# Supplementary Note: A Nanobody Interface on an Anaerobic Reductase-Activating Protein

The target is the anaerobic ribonucleoside-triphosphate reductase-activating protein from Bacteroidales, possibly one domain of it.

Target sequence: MEESIIRVIDIVPGTSVDGPGLRTSIYVAGCRHRCAGCHNPQTWDFSQGVEMTVSDIMEVIEENGFNVTLTGGDPLYSLPAITPLVIAVAKAGYTIWLYTGFTYSRLLELPGIEKILPYIEAIVDGPFEADKRDASLHFRGSSNQRIIDVKKSLASGEVVTFEY

Starting nanobody, numbered sequentially along the chain: QVQLVESGGGLVQAGGSLRLSCAASGYTFGIFGNGWFRQAPGKEREGVAAMMRYLGTPLYADSVKGRFTISRDKGKNTVYLQMDSLKPEDTATYYCAALKGGGGGPEVDQWGQGTQVTVSS

A model of the two together, with the target as the first chain:
């Protein structure tokens, strides 16, 4: 059977800035939150990248052995494509962090989000906001962003955050 | 400390070609890859092309797609920009940049000194 195809900008095999410890960070291609289009004349086109199967990506993850972060453009704009990857990563025993420009309340309204939420440990939600930049924040670029404890938030019905 | 050194700029007629090189001195070459930017007089500096660190994914601005090609020397920390079908509008100072990641894609960590490209009509 044919596998899901994910367009990937890059895979960083071990980074400490996209979640706790060293993580394999998968930079999914796509429009960034607040993009007025995928063709910004002032910068590179983030809709580019290379097509990879779930198996291709899992091979990189397994070679490195670190827990996984999904980031890049906004992975949730590719929700159907990344869903099989999220499941495969979780079944292989790795924890998952996900970066998105959607706020948690907004991402709960996305069709199909329920298929991945049980497998995600943390969501860093909210868009980067330059006027709220704070270099002292762990795993976030601006103070409006939160680190959502997904399991506790689903269990309680209220937003619960990690303390970092 | 990393130092980025551009070379290959010059004067060329419209329709011609140039190849720019960017070599890193030291051990830290862009963690997320390397990019090329350009700045024409009176304009803001703009991104032209980038080469991603691990997959080698090329990214291009719309204005140069199909005419410019970014590449990397195997085994070396040198990135090239092949510029074909040059237009007077490509006249600018071209800067190499080391890219860093985190929180939503590549950002510039360090800039090179720049190399002048002048395309005459």
């Amino acid at each position: 059977m044919e596998e899901s195809i994910i367009r990937v900008i890059d895979i960083v095999p071990g980074t400490s800035v996209d979640g706790p410890g060293l993580r394999t960070s998968i930079y999914v291609a796509g429009c960034r939150h607040r993009c007025a289009g995928c063709h910004n004349p002032q910068t590179w086109d983030f809709s580019q990248g290379v097509e990879m199967t779930v198996s291709d990506i899992m091979e990189v993850i397994e070679e490195n052995g670190f827990n996984v972060t999904l980031t890049g453009g906004d992975p949730l704009y590719s929700l159907p494509a990344i869903t099989p990857l999220v499941i495969a990563v979780a079944k292989a025993g790795y924890t998952i962090w996900l970066y998105t420009g959607f706020t948690y309340s907004r991402l709960l309204e996305l069709p199909g989000i329920e298929k991945i939420l049980p497998y995600i440990e943390a969501i860093v939600d909210g868009p980067f906001e330059a006027d709220k930049r704070d270099a002292s924040l762990h795993f976030r670029g601006s103070s409006n962003q939160r680190i959502i404890d997904v399991k506790k938030s689903l269990a309680s019905g209220e937003v619960v955050t990690f303390e970092y | 400390q990393v130092q980025l050194v551009e070379s290959g700029g010059g004067l060329v007629q419209a329709g011609g070609s140039l190849r720019l090189s960017c070599a890193a001195s030291g051990y830290t070459f862009g963690i997320f890859g390397n990019g090329w930017f350009r700045q024409a007089p009176g304009k803001e500096r703009e991104g032209v092309a980038a080469m991603m660190r691990y997959l080698g994914t090329p990214l291009y601005a719309d204005s140069v797609k199909g005419r410019f090609t970014i590449s990397r020397d195997k085994g070396k920390n040198t990135v090239y920009l092949q510029m074909d079908s040059l237009k007077p509008e490509d006249t600018a100072t071209y800067y190499c940049a080391a890219l860093k990641g985190g929180g939503g894609g590549p950002e510039v960590d360090q800039w090179g000194q720049g190399t002048q490209v002048t395309v005459s009509s």

The structures and the changes in affinity described here are a computational model's predictions, not laboratory observations.

## CDR2 at Val8 and Asp10

Leu55 to Val is a single swap in CDR2, and with it predicted affinity decreases sharply. In the starting design, Leu55 packs against the target's Val8 and Asp10, and its backbone hydrogen-bonds to Asp10. The model finds no dependable placement for the mutant, so its new contacts cannot be read. Val is greasy too but shorter, so lost reach is a reasonable inference. The starting design remains the baseline.

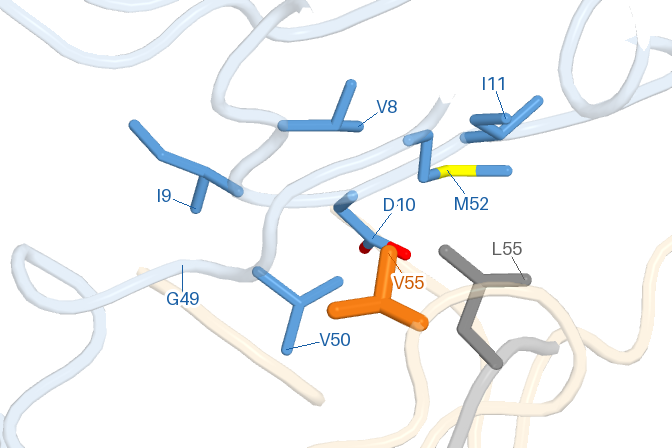
Leu55 (gray) to Val (orange), with the target's Val8, Asp10, Ile11 and Val50 in blue. Throughout, dashed lines are the polar contacts of just the one model drawn; the text counts only contacts that most of the models share.

The next mutant places an acid at the same position, Leu55 to Glu. Again predicted affinity decreases by a large margin, and again no reliable pose emerges. The likely problem is charge: Glu would bring a negative group to a site lined by greasy Val8 and negatively charged Asp10. The baseline is unchanged.

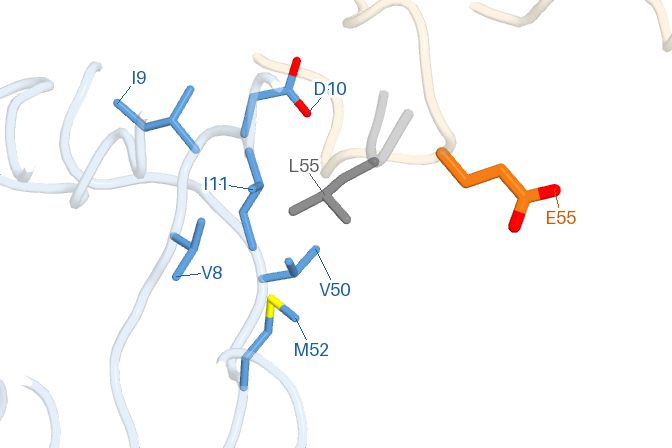
Leu55 to Glu, laid onto the earlier design's pose, near the target's Val8, Asp10 and Val50.

## CDR3 around Tyr27 and Trp44

Two CDR3 swaps come together here, Lys100 to Glu and Gly105 to Met. Predicted affinity is essentially unchanged, and the baseline stays. Neither Lys100 nor Glu100 makes a lasting contact with the target. Gly105 lightly touches the target's Tyr27, Arg32 and Gly72, whereas Met105 only grazes Arg32. In the framework, Phe37 and the backbone of Gly47 gain contacts with Pro41. The small effect probably reflects how little either side chain engages the target.

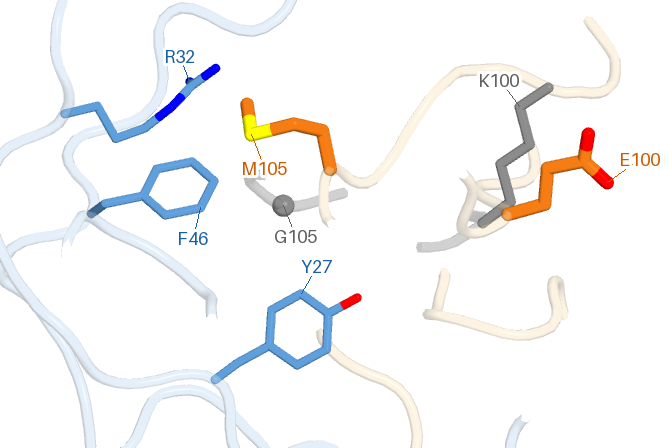
Lys100 to Glu and Gly105 to Met, near the target's Tyr27, Arg32 and Phe46.

Pro106 to Ile, near the end of CDR3, is tried alone, and predicted affinity increases strongly. Pro106 packs on the target's Trp44 and Phe46. Ile106 instead packs on Tyr27 and Pro41, and its backbone hydrogen-bonds to Gln42. Ala50 and Leu59 also reach Pro41, and Thr57 reaches Val50, while Leu99 loses Trp44 and Tyr60 loses a backbone bond with Asp45. A larger greasy side chain appears to suit this largely aromatic surface. Ile106 is carried forward in the new baseline.

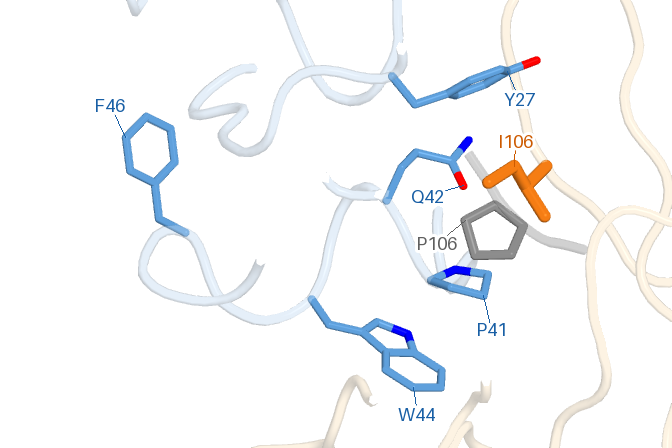
Pro106 to Ile, with the target's Tyr27, Pro41, Gln42, Trp44 and Phe46.

The next mutant joins three swaps at the CDR3 tip: Gly102 to Asn, Gly104 to Lys and Gly105 to Arg. Its predicted affinity decreases sharply. Gly104 had backbone hydrogen bonds to the target's Asp18 and Thr71; Lys104 packs on Tyr99 and bonds to Gln145 instead. Arg105 gains a hydrogen bond to Gln42 and packs on Phe128, while Asn102 touches Asp18 only lightly. Elsewhere, Ala50 and Leu59 lose Pro41. Bulk at position 104 may be what displaces the backbone, but the three swaps are not separated. The baseline stays.

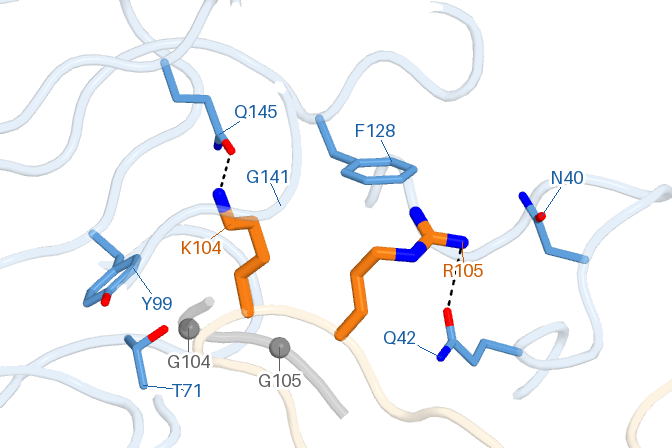
Gly104 to Lys and Gly105 to Arg, near the target's Gln42, Thr71, Tyr99, Phe128 and Gln145.

## CDR2 and its neighbours

This mutant spans all three loops, with Phe32 to Pro in CDR1, Thr57 to Tyr in CDR2 and Gly101 to Ser in CDR3. Predicted affinity decreases greatly. Phe32 packs on the target's Val12 and Tyr27, but Pro32 holds no steady contact. Tyr57 keeps Val50 yet loses Thr57's side-chain hydrogen bond to the backbone of Ile9 and its packing on Gly49. Ser101 gains Tyr27. The whole pose shifts, and Leu59 leaves Trp44. Loss of the aromatic ring at 32 is one plausible cause, though not an isolated one. The baseline is kept.

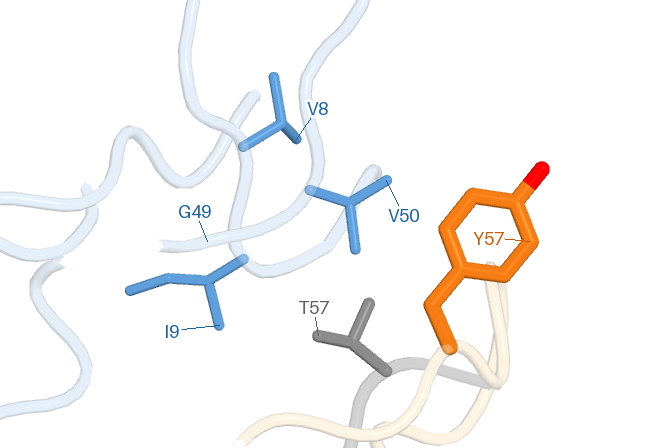
Thr57 to Tyr, beside the target's Ile9, Gly49 and Val50.

Leu59 to Pro, at the end of CDR2, is a lone swap that brings a large decrease in predicted affinity. Leu59 sits against the target's Pro41, Trp44 and Gln48. With Pro59 the model no longer settles on a trustworthy pose, so no replacement contacts can be described. Pro is smaller and more rigid, and probably cannot fill the same space. The baseline does not change.

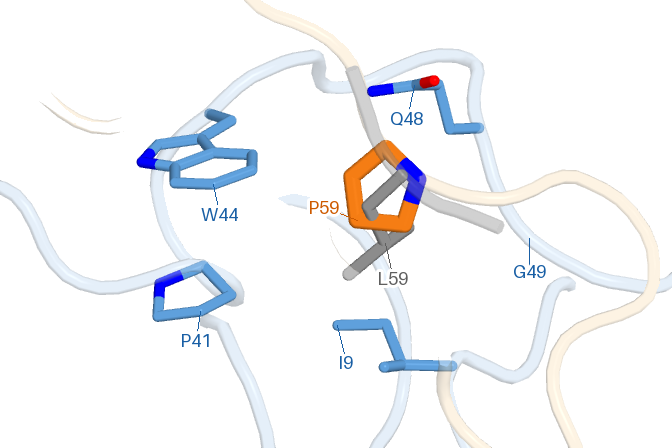
Leu59 to Pro, laid onto the earlier design's pose, near the target's Pro41, Trp44 and Gln48.

Met52 to Ala in CDR2 is paired with Gly105 to Arg in CDR3, and predicted affinity decreases plainly. Met52 packs on the target's Ile9 and Asp10; Ala52 retains only Asp10. Arg105 packs on Phe128 but lies close to Arg133, which carries the same charge. The shorter side chain at 52 may account for some of the loss, although this pair cannot show how much. The baseline remains as it was.

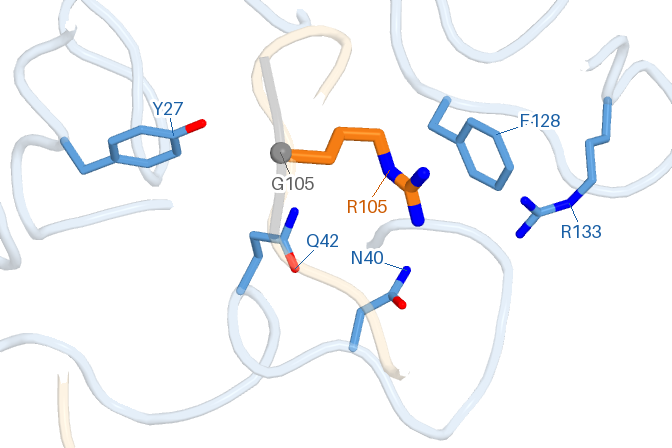
Gly105 to Arg, near the target's Tyr27, Gln42, Phe128 and Arg133.

Three CDR2 swaps follow: Tyr54 to Trp, Leu55 to Met and Pro58 to Leu. Together they leave predicted affinity about level. Trp54 preserves Tyr54's packing on the target's Asp10, Val12 and Pro13, along with the backbone bond to Asp10. Met55 keeps its own backbone bond there and packs more widely, on Val8, Asp10, Ile11, Val50 and Met52. Leu58, like Pro58, merely brushes Gln48. Similar size and greasiness at 54 and 55 could explain the tolerance. None of the three is carried forward.

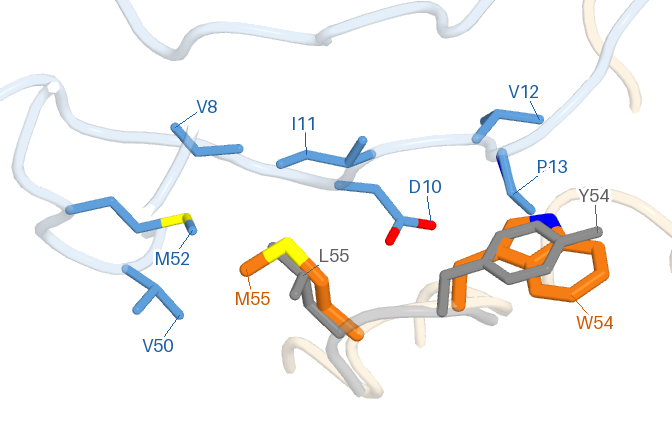
Tyr54 to Trp and Leu55 to Met, near the target's Val8, Asp10, Val12, Pro13 and Met52.

Arg53 to Tyr, Tyr54 to Glu and Leu55 to Phe change the same stretch, and here predicted affinity decreases heavily. Tyr53 loses Arg53's backbone hydrogen bond to the target's Asp10. Glu54 keeps its own backbone bond there but packs only on Pro13. Phe55 gains Val8, Ile11 and Met52, so added contact at 55 does not rescue the mutant. An acid at 54, close to Asp10, is a likely source of repulsion, but the shares remain unresolved. The baseline stands.

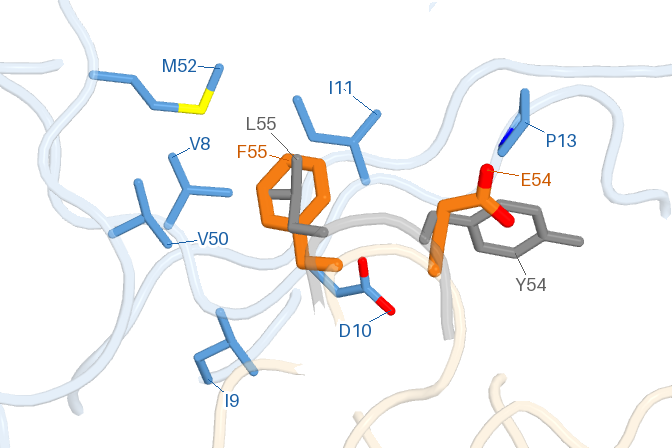
Tyr54 to Glu and Leu55 to Phe, near the target's Val8, Asp10, Ile11, Pro13 and Met52.

## Position 54 and the CDR3 tip

The next mutant combines Tyr54 to Phe in CDR2 with Gly101 to Pro and Gly105 to Arg in CDR3. Predicted affinity increases plainly. Phe54 retains all of Tyr54's contacts and adds the target's Ile11. Pro101 packs on Val17, which Gly101 only skimmed. Arg105 packs on Phe128 and forms a backbone hydrogen bond to Tyr27, despite lying near like-charged Arg133. Ala50 and Leu59 lose Pro41. Additional greasy contact may help, but no single swap can claim the gain. All three enter the new baseline.

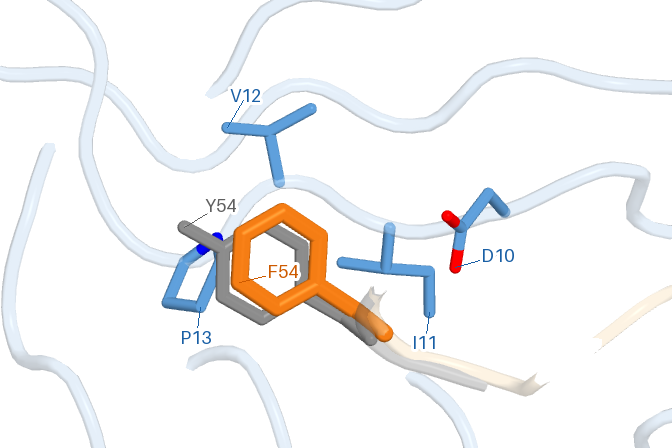
Tyr54 to Phe, with the target's Asp10, Ile11, Val12 and Pro13.

Phe54 to Arg tests that CDR2 position alone, and predicted affinity holds steady. Arg54 keeps the backbone bond to the target's Asp10 and packs on Ile11, Pro13 and Val60, but gives up packing on Asp10 and Val12. It also forms a salt bridge with Glu63. That attraction of opposite charges perhaps offsets the lost aromatic packing. Phe54 stays in the baseline.

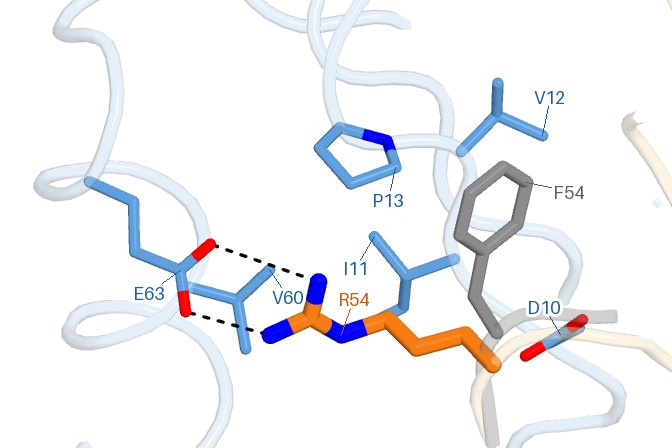
Phe54 to Arg, near the target's Asp10, Val12, Pro13, Val60 and Glu63.

In CDR3, Gly103 to Lys is also a single swap, and predicted affinity decreases plainly. Gly103 shares a backbone-to-backbone hydrogen bond with the target's Val17. Lys103 loses it, gaining a backbone bond to Asp18, side-chain bonds to the backbones of Ala135 and Leu137, and packing on Phe139 and Arg140. The contact list alone does not explain a loss; one possibility is the like charge of Arg140. Gly103 remains in the baseline.

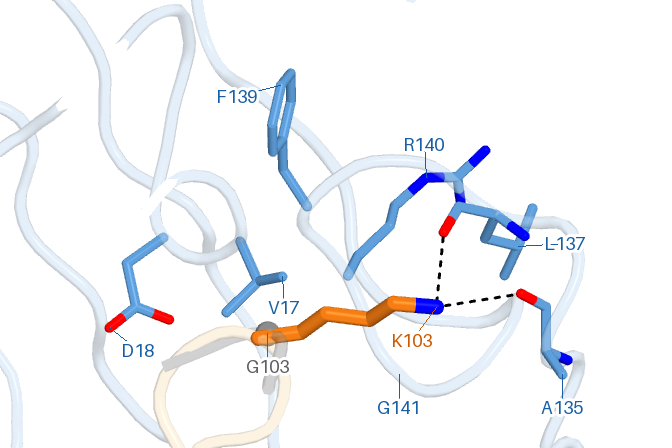
Gly103 to Lys, near the target's Val17, Asp18, Ala135, Leu137, Phe139 and Arg140.

## CDR1 and CDR3 side by side

Phe32 to Tyr, a lone CDR1 swap, gives a large decrease in predicted affinity. Phe32 packs on the target's Asp10, Val12 and Tyr27, whereas Tyr32 retains only Val12. The binder's Glu107 gains a salt bridge with Arg133, evidently without making up the difference. The added hydroxyl group probably makes the ring too polar for this spot. The baseline is unaltered.

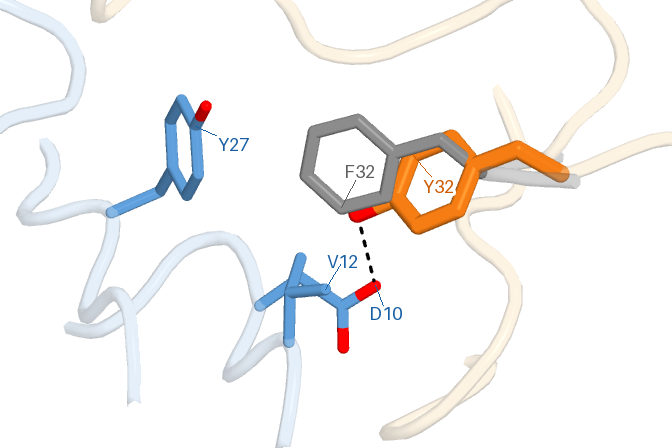
Phe32 to Tyr, with the target's Asp10, Val12 and Tyr27.

Two glycines change together, Gly35 to Ala in CDR1 and Gly104 to Ala in CDR3, and predicted affinity decreases greatly. Gly35 only touches the target's Trp44 lightly, and Ala35 makes no steady contact. Ala104 loses the backbone hydrogen bonds to Asp18 and Thr71. The pose shifts, costing Thr57 its bond to the backbone of Ile9. Even a small side chain at 104 may be too much, though the pair leaves this unproven. The baseline stays.

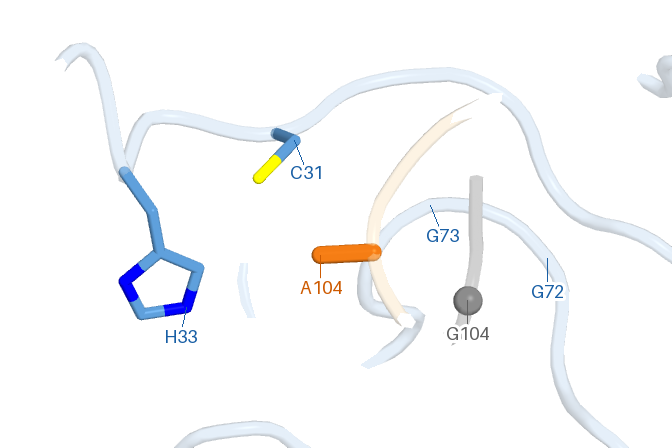
Gly104 to Ala, with the old binder laid onto the new pose, near the target's Gly72 and Gly73.

Gly103 to Trp, Gly104 to Arg and Ile106 to Asp reshape CDR3 at once, and predicted affinity decreases sharply. The baseline has backbone bonds from Gly103 to the target's Val17 and from Gly104 to Asp18 and Thr71, while Ile106 packs on Tyr27 and Phe46. No dependable pose is found for the mutant. Asp106 would put charge on a greasy, aromatic surface, a probable but unisolated fault. Nothing is carried forward.

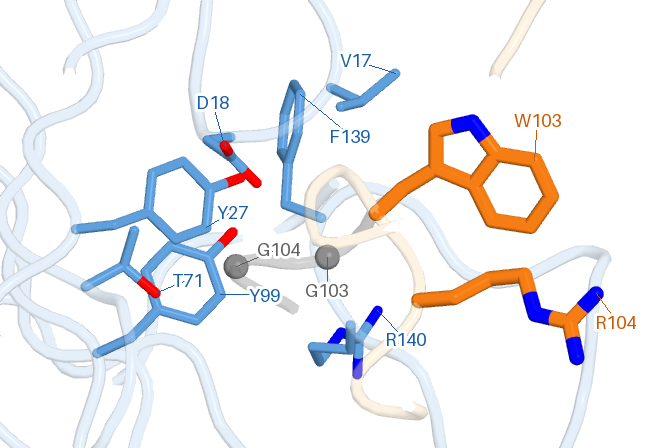
Gly103 to Trp and Gly104 to Arg, near the target's Val17, Asp18, Thr71, Tyr99 and Phe139.

Leu99 to Lys, at the start of CDR3, is made alone; predicted affinity decreases by a large amount. Leu99 packs on the target's Trp44, while Lys99 just grazes Asn40. Phe32 also loses Asp10, Val12 and Tyr27. A charged side chain is presumably a poor substitute for a greasy one against Trp44. The baseline is retained.

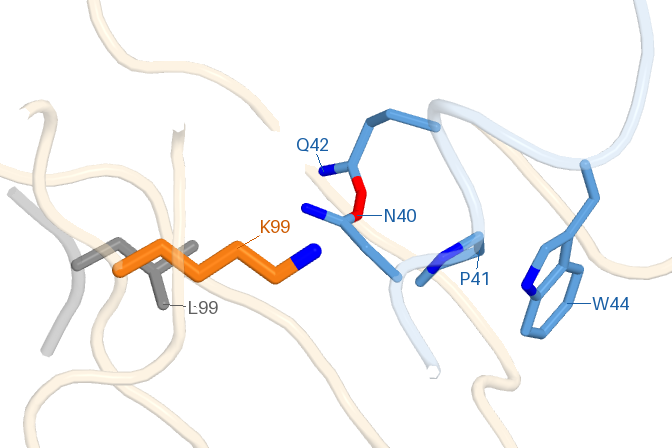
Leu99 to Lys, near the target's Asn40, Pro41, Gln42 and Trp44.

Pro58 to Glu in CDR2 is paired with Gly103 to Pro in CDR3, and predicted affinity increases plainly. Glu58 touches the target's Gln48 as lightly as Pro58 did. Pro103 gives up the backbone bond with Val17 but packs on Phe139 and Arg140. Thr57 gains Ile9, and Pro101 moves from Val17 to Val12. An uncharged, compact side chain at 103 may suit this patch, although Glu58's share is unknown. Both swaps enter the baseline.

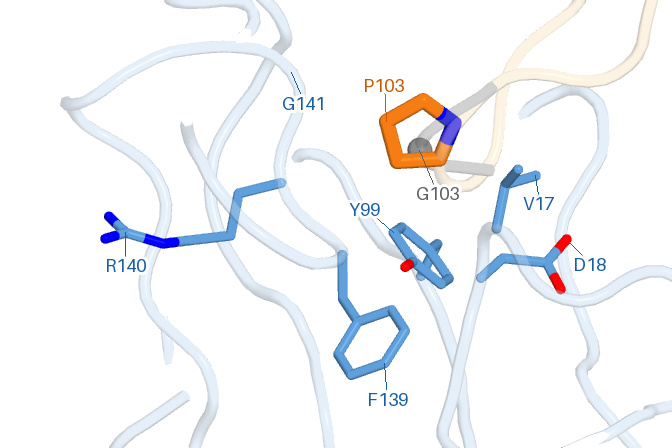
Gly103 to Pro, near the target's Val17, Asp18, Phe139 and Arg140.

This last mutant is the best design overall, with a large predicted gain over the start. It carries Tyr54 to Phe, Pro58 to Glu, Gly101 to Pro, Gly103 to Pro, Gly105 to Arg and Pro106 to Ile.

Final nanobody: QVQLVESGGGLVQAGGSLRLSCAASGYTFGIFGNGWFRQAPGKEREGVAAMMRFLGTELYADSVKGRFTISRDKGKNTVYLQMDSLKPEDTATYYCAALKPGPGRIEVDQWGQGTQVTVSS

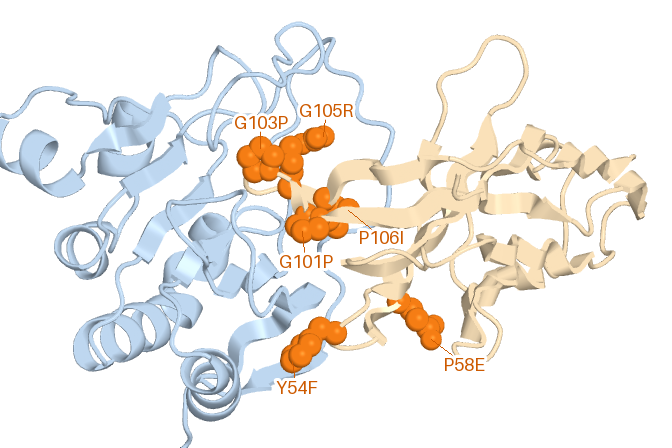
The final complex, with the target in pale blue, the binder in pale orange and the side chains that differ from the start as orange spheres.

## What this target wants from a binder

The predictions favor greasy side chains at four positions. Phe32 covers Asp10, Val12 and Tyr27, and even Tyr is poorly tolerated there. Leu59 and Leu99 meet Trp44, where Pro and Lys respectively fail. Ile106 lies across Tyr27, Gln42, Trp44 and Phe46, and gives the clearest single gain.

Around Asp10, position 55 favors a long, uncharged side chain: Leu works, Met is tolerated in company, and Val and Glu are not. Position 54 accepts Phe, Tyr, Trp or Arg, but Glu appears only in a losing combination. Keeping Met52, Arg53 and Thr57 is prudent, since their replacements were tested only alongside other swaps.

In CDR3, Gly104 seems best left alone; every mutant that changes it loses, though never in isolation. Position 103 disfavors Lys and appears to accept Pro. Arg105 occurs in both gains and losses, so its value depends on context or remains uncertain. Above all, the predictions advise against placing charge against Trp44 or an acid beside Asp10.